The target was a UBA domain-containing protein from Actinomycetota.

Target sequence: MSGDPALGTLPPETVEDCGPDPAARVLSWRIERLIAVGFESEAAFLLALDRGVDLHDATELVRRGCHPATAFRILL

Starting antibody Fv, numbered sequentially along each chain: VH: QVQLVQSGPEVKKPGTSMKISCKASGFTFQDLIVQWVRQARGQRLEWIGWILVVIDLPNYAQKFQERVTITRDMSTSTAYMELSSLRSEDTAVYYCAAERNSPSYPEYWGQGTLVTVSS VL: DIQMTQSPSSLSASVGDRVTITCRASQSVYNLLNWYQQKPGRAPKLLIYAASKLESGVPSRFSGSGSGTDFTLTISSLQPEDFATYYCQQQRRGLYTFGQGTKLEIK

Here is the predicted structure of the unmutated complex.
Amino acid sequence: MSGDPALGTLPPETVEDCGPDPAARVLSWRIERLIAVGFESEAAFLLALDRGVDLHDATELVRRGCHPATAFRILL
Amino acid sequence: QVQLVQSGPEVKKPGTSMKISCKASGFTFQDLIVQWVRQARGQRLEWIGWILVVIDLPNYAQKFQERVTITRDMSTSTAYMELSSLRSEDTAVYYCAAERNSPSYPEYWGQGTLVTVSS
Amino acid sequence: DIQMTQSPSSLSASVGDRVTITCRASQSVYNLLNWYQQKPGRAPKLLIYAASKLESGVPSRFSGSGSGTDFTLTISSLQPEDFATYYCQQQRRGLYTFGQGTKLEIK
Repeated sequence: MSGDPALGTLPPETVEDCGPDPAARVLSWRIERLIAVGFESEAAFLLALDRGVDLHDATELVRRGCHPATAFRILL
Repeated sequence: QVQLVQSGPEVKKPGTSMKISCKASGFTFQDLIVQWVRQARGQRLEWIGWILVVIDLPNYAQKFQERVTITRDMSTSTAYMELSSLRSEDTAVYYCAAERNSPSYPEYWGQGTLVTVSS
Repeated sequence: DIQMTQSPSSLSASVGDRVTITCRASQSVYNLLNWYQQKPGRAPKLLIYAASKLESGVPSRFSGSGSGTDFTLTISSLQPEDFATYYCQQQRRGLYTFGQGTKLEIK
């Protein structure tokens, strides 16, 4: 996810009992960021799964005043 | 009551530009996505692009990317589509449509604007 | 670019028939698929959005199904006013594509 230095702390390491793979950690972090932006859980999950969806684009649309439901349809 | 009213028919020479207006009455205009679609006689519908009115953000089909500009004017609640470097193949009826916006609006279409490009 | 292929290109049917029109996407469009009806000289009319949801004012004899790449529009009992051309439109990534259309004619 290049070009987005404004994003805060990366997701922490997971608990020891099972250890997440790096892809699962990235997915979880993308979901959490999208929820924080205002997307509903299912929309955030679908957007996060799609490798073609740039998290910066999603954040910028909503920050500029696009309703999250509309942004979801445009981005997915 | 809501409606979309488009500007009237145009006859243009190749190499020139045309600009169609689409006035949205009765809408909360800022809530709209306005798409533009054309249809040449006997041909399929062809999507040109849309504009997300609230943030003045257009998006275009790749075929038109280099020649089309979609804009809007908040003070008149009007969307515009301009197509440059016209060719005879651009002869078509051009439509605007306000996409559905649940729960506020079902989808509405303008009446269409015939643009004829001939030498 | 996502390609949309409708089948059949044209179809003859009688009043009262069940009619099925299909649309296939070259890659998944999730449920981001609309169906439109268009009569000659008129603007298109939205029938179905989100693959299966009926637009306001559209008769219940129209229904849509499918997701991903394969979609179907069904008219359960054809009426005289249903003779028209039907288009699917996908909307994935905000880059819309129409199918080539299916002309439904009276038999």

All structures and effects on binding reported here came from computation, not from experiment.

## Design 1

Predicted affinity (VH Ile33Asp + VH Ile55Glu + VL Gln91Tyr + VL Gly94Val): a large decline from the reference, the starting Fv. No reliable complex emerged. In the reference, VH Ile33 lay against target Thr70 and VH Ile55 against target Arg64 and Gly65, while VL Gln91 hydrogen-bonded to target Arg73 and VL Gly94 to the target Ile74 backbone. Putting charges at nonpolar contacts may have been costly.

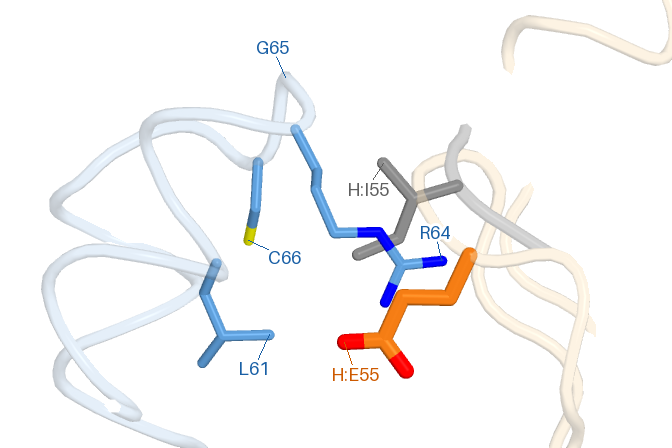
VH Ile55Glu overlaid on the earlier pose near target Arg64 and Gly65, with the old side chain gray, the new one orange and target residues blue. Here and below, any dashes link polar atoms that lie close in one sampled model; the text follows the consensus of the predictions, so the two can differ.

## Design 2

VH Ile33Asn + VH Leu57Gly + VL Gly94Ile + VL Tyr96Trp was predicted to be strongly detrimental to binding. VH Asn33 gained a hydrogen bond to target Thr70, but VL Ile94 traded its backbone bond to target Ile74 for packing, and VL Trp96, lacking tyrosine's hydroxyl, only grazed target Arg73. The lost bonds apparently outweighed the gains.

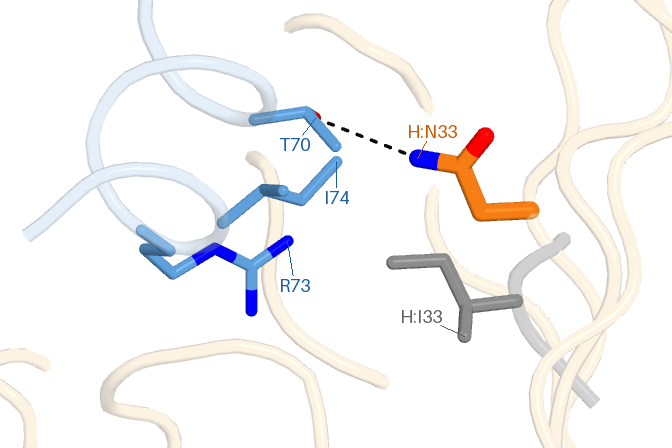
VH Ile33Asn with target Thr70, Arg73 and Ile74.

## Design 3

When VH Leu52Tyr + VH Ile55Tyr + VL Tyr30Gln + VL Arg93His was modeled, the complex was greatly destabilized, and its arrangement was uncertain. Tyrosines may have crowded target Arg64 to Cys66, where the aliphatic VH residues had rested. The shorter, mostly neutral histidine was also unlikely to reproduce the salt bridge from VL Arg93 to target Asp50.

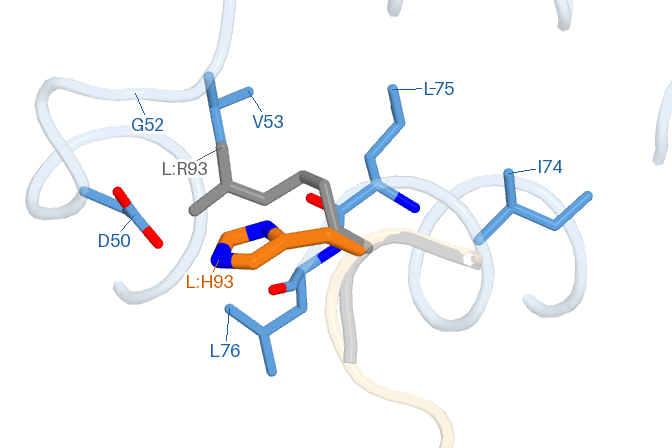
VL Arg93His overlaid on the earlier pose near target Asp50, Gly52 and Leu75.

## Design 4

VH Tyr105Asp + VL Gln91Asp made the binder less sticky toward the target in the model. VL Asp91 turned a hydrogen bond with target Arg73 into a salt bridge, and VH Asn101 gained backbone partners on the target. However, VL Tyr30 and VL Arg92 both lost their bonds to target Asp50. VH position 105 had no stable contact before or after, and neither mutation could be blamed alone.

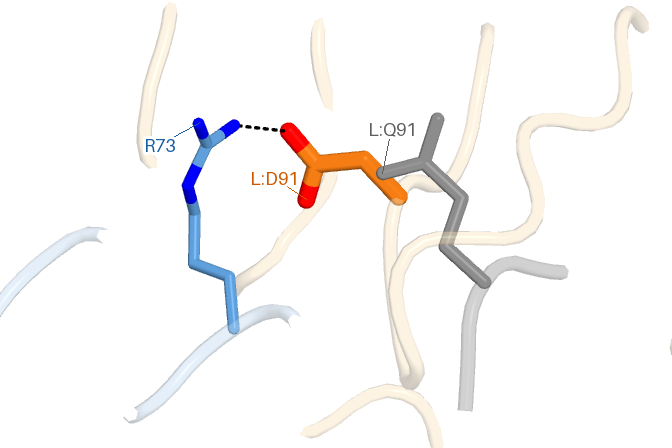
VL Gln91Asp with target Arg73.

## Design 5

Predicted affinity (VH Ile33Thr + VH Val54Trp + VH Ile55Ala + VL Leu32Lys): far below the reference. The binder could not be placed reliably. Plausible costs were a bulky tryptophan beside target Gly65 and Cys66, an alanine too small to cover target Arg64, and a charge where VL Leu32 had met target Leu76.

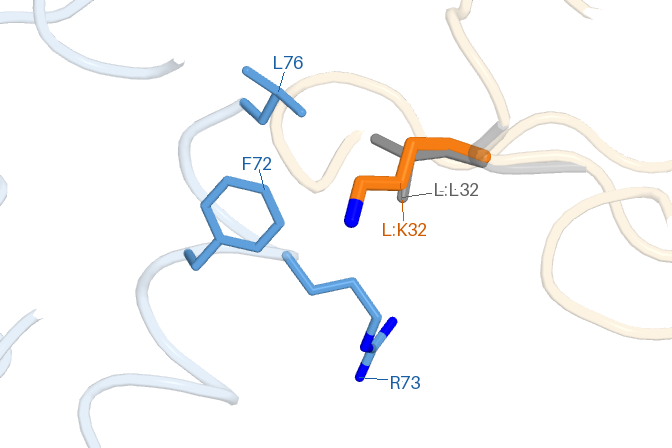
VL Leu32Lys overlaid on the earlier pose near target Phe72, Arg73 and Leu76.

## Design 6

VL Tyr30Ile + VL Arg92Phe was predicted to be detrimental to binding. Both new side chains lay against target Leu76, but the old ones' bonds to target Asp50 disappeared, as did the bond from VL Arg92 to the target Leu76 backbone. Nonpolar contact seemed a poor substitute for them.

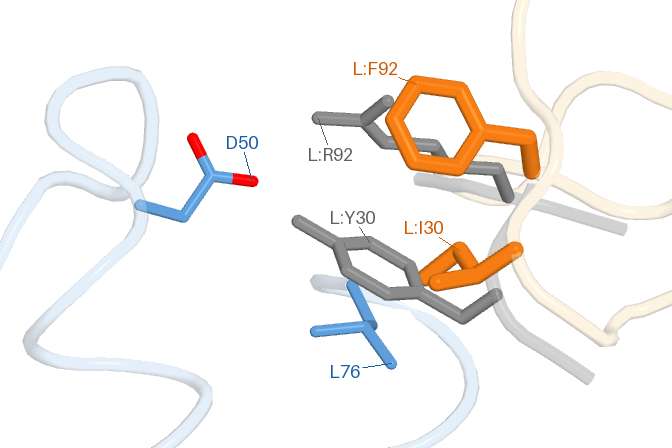
VL Tyr30Ile and VL Arg92Phe with target Asp50 and Leu76.

## Design 7

With VH Ile33Leu + VH Trp50Tyr + VL Tyr30Arg + VL Arg93Ser, the modeled complex was greatly destabilized. VH Leu33 and VH Tyr50 only brushed target Thr70 and Ile74, respectively, where their predecessors had fitted closely. VL Ser93 lost arginine's bonds to target Asp50 and the backbone of target Gly52 and Leu75, and VL Arg30 formed no replacement salt bridge.

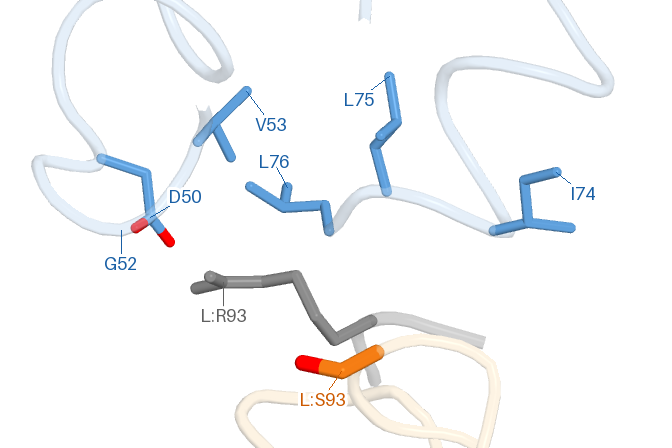
VL Arg93Ser with target Asp50, Gly52 and Leu75.

## Design 8

VH Ser102Gly + VL Arg93Lys rendered the binder stickier in the prediction, and this design became the reference. Where serine had made no lasting contact, the backbone of VH Gly102 hydrogen-bonded to target Thr70, and neighboring VH Asn101 bonded to the backbone of target Gly65 and His67. Glycine's flexibility may have let CDR-H3 settle closer.

VL Lys93 gave up arginine's bonds, including the salt bridge to target Asp50, but touched target Leu76 and paired backbone to backbone with target Arg73. VL Gly94 switched its backbone bond from target Ile74 to Arg73. The two mutations' contributions could not be separated.

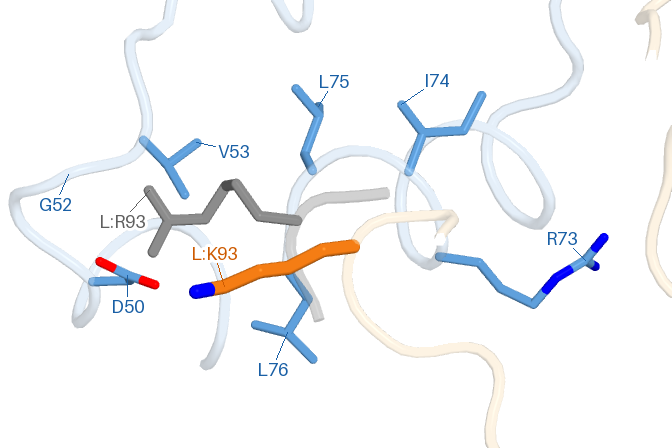
VL Arg93Lys with target Asp50, Arg73 and Leu76.

## Design 9

Predicted affinity (VH Pro58Thr + VH Ser104Arg): essentially no departure from the reference, which was retained. Neither position engaged the target consistently before or after, which probably explained the tolerance. VH Pro103 lost its contact with target Ala69 at little apparent cost.

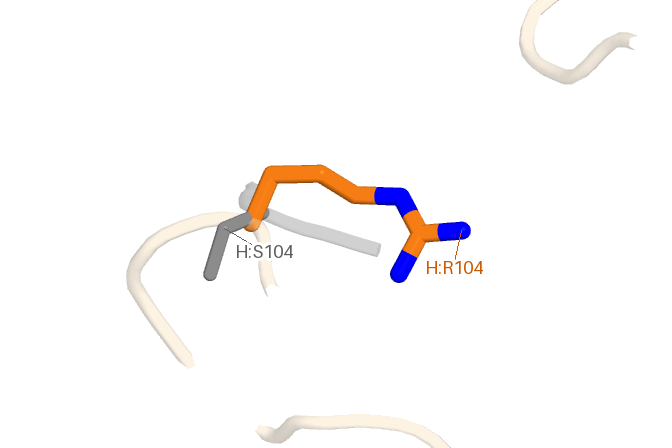
VH Ser104Arg, with no target residue close enough to draw.

## Design 10

VH Leu52Tyr + VL Lys93Met was predicted to be highly detrimental to binding. As in design 3, which shared the tyrosine, no dependable pose was found. An aromatic ring may not have fitted where VH Leu52 met target Cys66, though removing the charge of VL Lys93 could also have mattered.

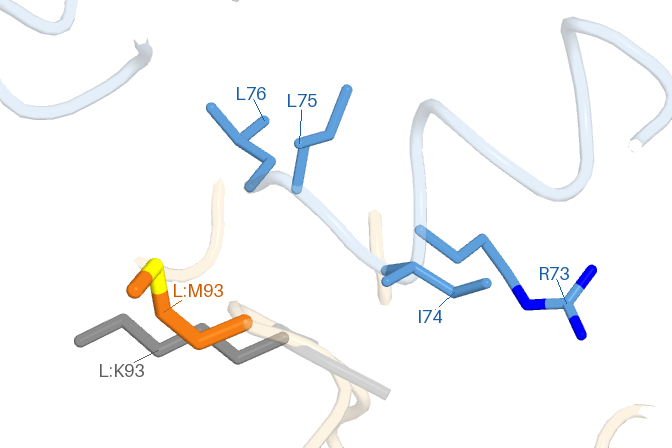
VL Lys93Met with target Arg73 through Leu76.

## Design 11

Modeling VH Leu57Phe + VL Gly94Thr destabilized the complex. VH Phe57 reached target Ile74, whereas leucine had only skimmed target Leu61, but VL Thr94 lost the backbone hydrogen bond to target Arg73. A side chain here may have hindered the close approach that glycine allowed.

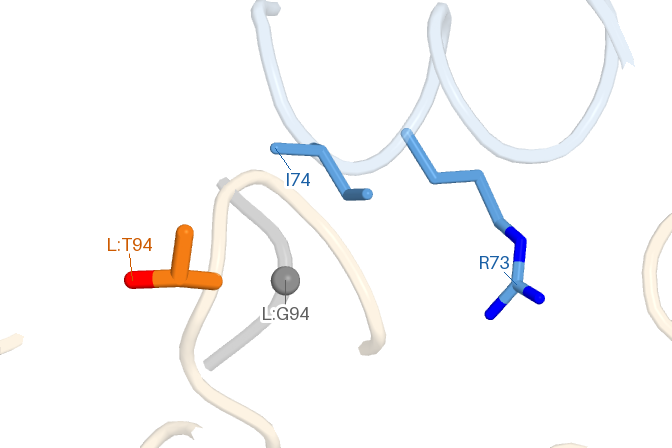
VL Gly94Thr with target Arg73 and Ile74.

## Design 12

VH Gly102Asp + VL Arg92Lys left the binder much less sticky in the model. VH Asp102 touched target His67 but lost the backbone bond to target Thr70. VL Lys92 kept the positive charge yet lost arginine's hydrogen bond to the target Leu76 backbone, suggesting that charge alone was insufficient.

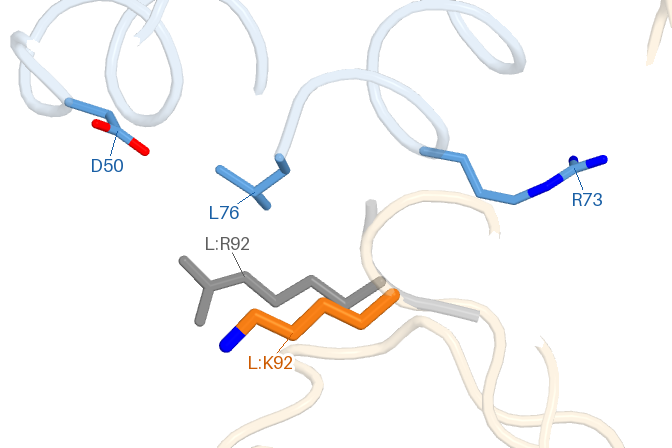
VL Arg92Lys with target Asp50, Arg73 and Leu76.

## Design 13

Predicted affinity (VH Ile33Thr + VH Gly102Ala + VH Tyr105Gln + VL Tyr30Val): a decline from the reference. VL Val30 preserved contact with target Leu46 and Leu76, and little changed at VH positions 33 and 105. VH Ala102, however, lost the bond to target Thr70, while VH Asn101 released the target Gly65 and His67 backbone and VH Ile55 lost its bond to target Arg64. Even a methyl group at VH position 102 may have displaced the loop.

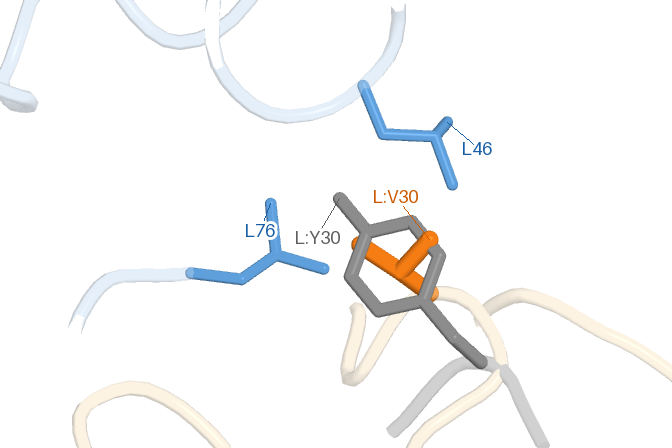
VL Tyr30Val with target Leu46 and Leu76.

## Design 14

VH Asn101Asp + VH Gly102Ile + VL Leu32Glu + VL Gly94Ile was predicted to be very harmful to binding. Both mutated VH residues disengaged, giving up the bonds to target Gly65, His67 and Thr70; unlike asparagine, aspartate has no side-chain hydrogen-bond donor. VL Glu32 lost leucine's packing against target Phe72 and Arg73, and VL Ile94 touched target Arg73 without the backbone bond.

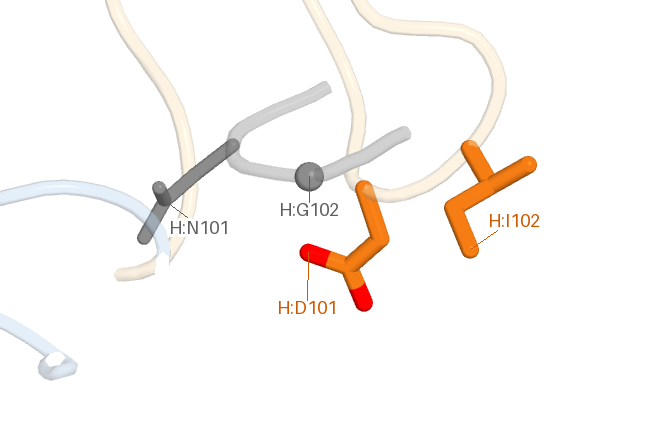
VH Asn101Asp and VH Gly102Ile, with the old binder overlaid on the new pose and no target residue close enough to draw.

## Design 15

When VH Gly102Glu + VL Tyr30Trp + VL Leu32Asp + VL Tyr96Glu was modeled, the complex was severely destabilized. VL Glu96 replaced a hydrogen bond to target Arg73 with a salt bridge, and VL Trp30 stayed against target Leu46 and Leu76. But VH Glu102 and VL Asp32 fell out of contact, and VH Asn101 lost its bonds to the target backbone, losses that the new ion pair apparently could not offset.

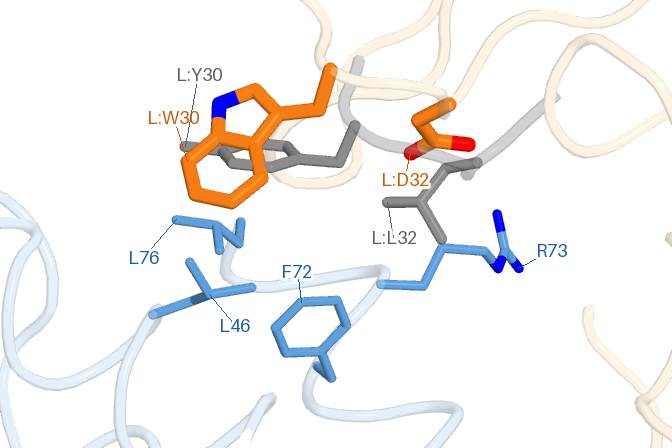
VL Tyr30Trp and VL Leu32Asp with target Leu46, Phe72, Arg73 and Leu76.

## Design 16

VL Arg92Lys + VL Gly94Leu made the binder far less sticky in the prediction. The new residues lay against target Leu76 and Ile74, respectively, but the hydrogen bonds to the backbone of target Leu76 and Arg73 were gone. CDR-L3 again appeared to need those bonds more than packing.

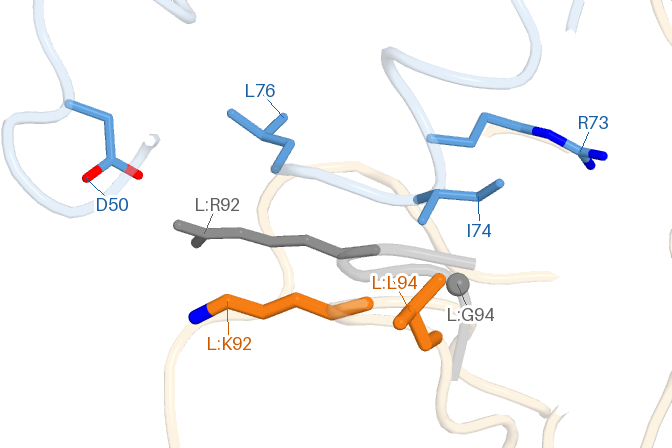
VL Arg92Lys and VL Gly94Leu with target Arg73, Ile74 and Leu76.

## Design 17

Predicted affinity (VH Leu52Met + VH Ile55Gln + VH Gly102Ala + VL Arg92Met): a steep decline from the reference. The pose was too uncertain to assign contacts. The replaced residues had held target Cys66, Arg64, Thr70 and Leu76, respectively, so several anchors were probably disturbed together.

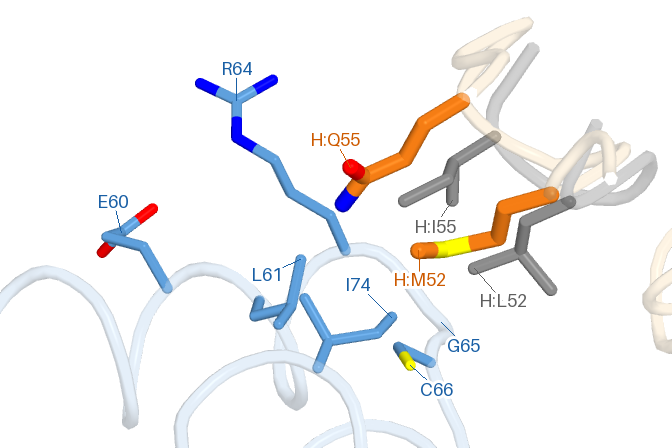
VH Ile55Gln and VH Leu52Met with target Arg64, Gly65 and Cys66.

## Design 18

VH Pro58Thr + VH Ser104Arg + VL Glu55Ala + VL Gln91Asp was predicted to be beneficial for binding, and it became the reference. VL Asp91 replaced glutamine's hydrogen bond to target Arg73 with a salt bridge. VH Thr58 and VL Ala55 made no persistent contact, and VH Arg104 sat near the like charge of target Arg73.

The VH pair had been neutral in design 9, which pointed toward the VL mutations, with the salt bridge the most plausible cause. It was not isolated, however, and VL Gln91Asp had accompanied a decline in design 4, with a different partner mutation and reference.

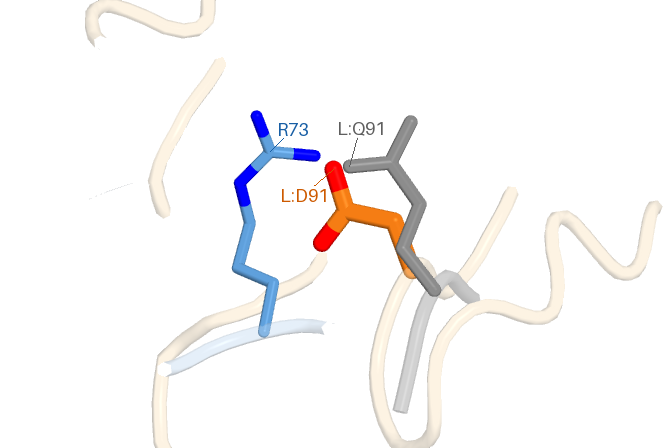
VL Gln91Asp with target Arg73.

## What the predictions favored

Design 18 was the best overall, with a confidently modeled interface and far better predicted binding than the start. It carried VH Pro58Thr + Ser102Gly + Ser104Arg and VL Glu55Ala + Gln91Asp + Arg93Lys.

Final sequence: VH: QVQLVQSGPEVKKPGTSMKISCKASGFTFQDLIVQWVRQARGQRLEWIGWILVVIDLTNYAQKFQERVTITRDMSTSTAYMELSSLRSEDTAVYYCAAERNGPRYPEYWGQGTLVTVSS VL: DIQMTQSPSSLSASVGDRVTITCRASQSVYNLLNWYQQKPGRAPKLLIYAASKLASGVPSRFSGSGSGTDFTLTISSLQPEDFATYYCQQDRKGLYTFGQGTKLEIK

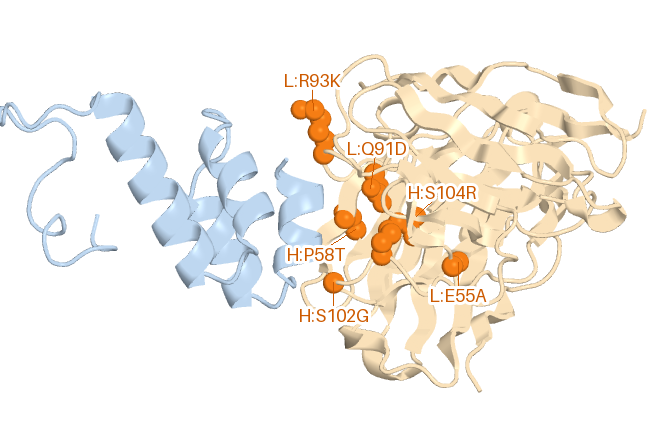
The final complex, with the target pale blue, the binder pale orange and side chains that differ from the start as orange spheres.

The predictions favored surrounding target Arg73 with acids at VH Glu99 and VL Asp91, a hydroxyl at VL Tyr96, and backbone bonds from VL Lys93 and VL Gly94. They also favored an amide at VH Asn101 for target Gly65, His67 and Thr70, flexible VH Gly102 beside it, and VL Arg92 for the target Leu76 backbone. Bonds to target Asp50 appeared dispensable once these contacts had formed.

Around this polar center, the models preferred hydrophobic side chains: VH Ile33 on target Thr70, VH Trp50 on target Ile74, aliphatic VH Leu52, Val54 and Ile55 along target Arg64 to Cys66, VL Tyr30 on target Leu46 and Leu76, and VL Leu32 on target Phe72.

Although mutations were always tested in combination, the predictions consistently disfavored replacing VL Gly94 or VH Gly102, substituting VL Arg92 even with lysine, putting a charge at VL position 32, and altering VH Leu52 or Ile55.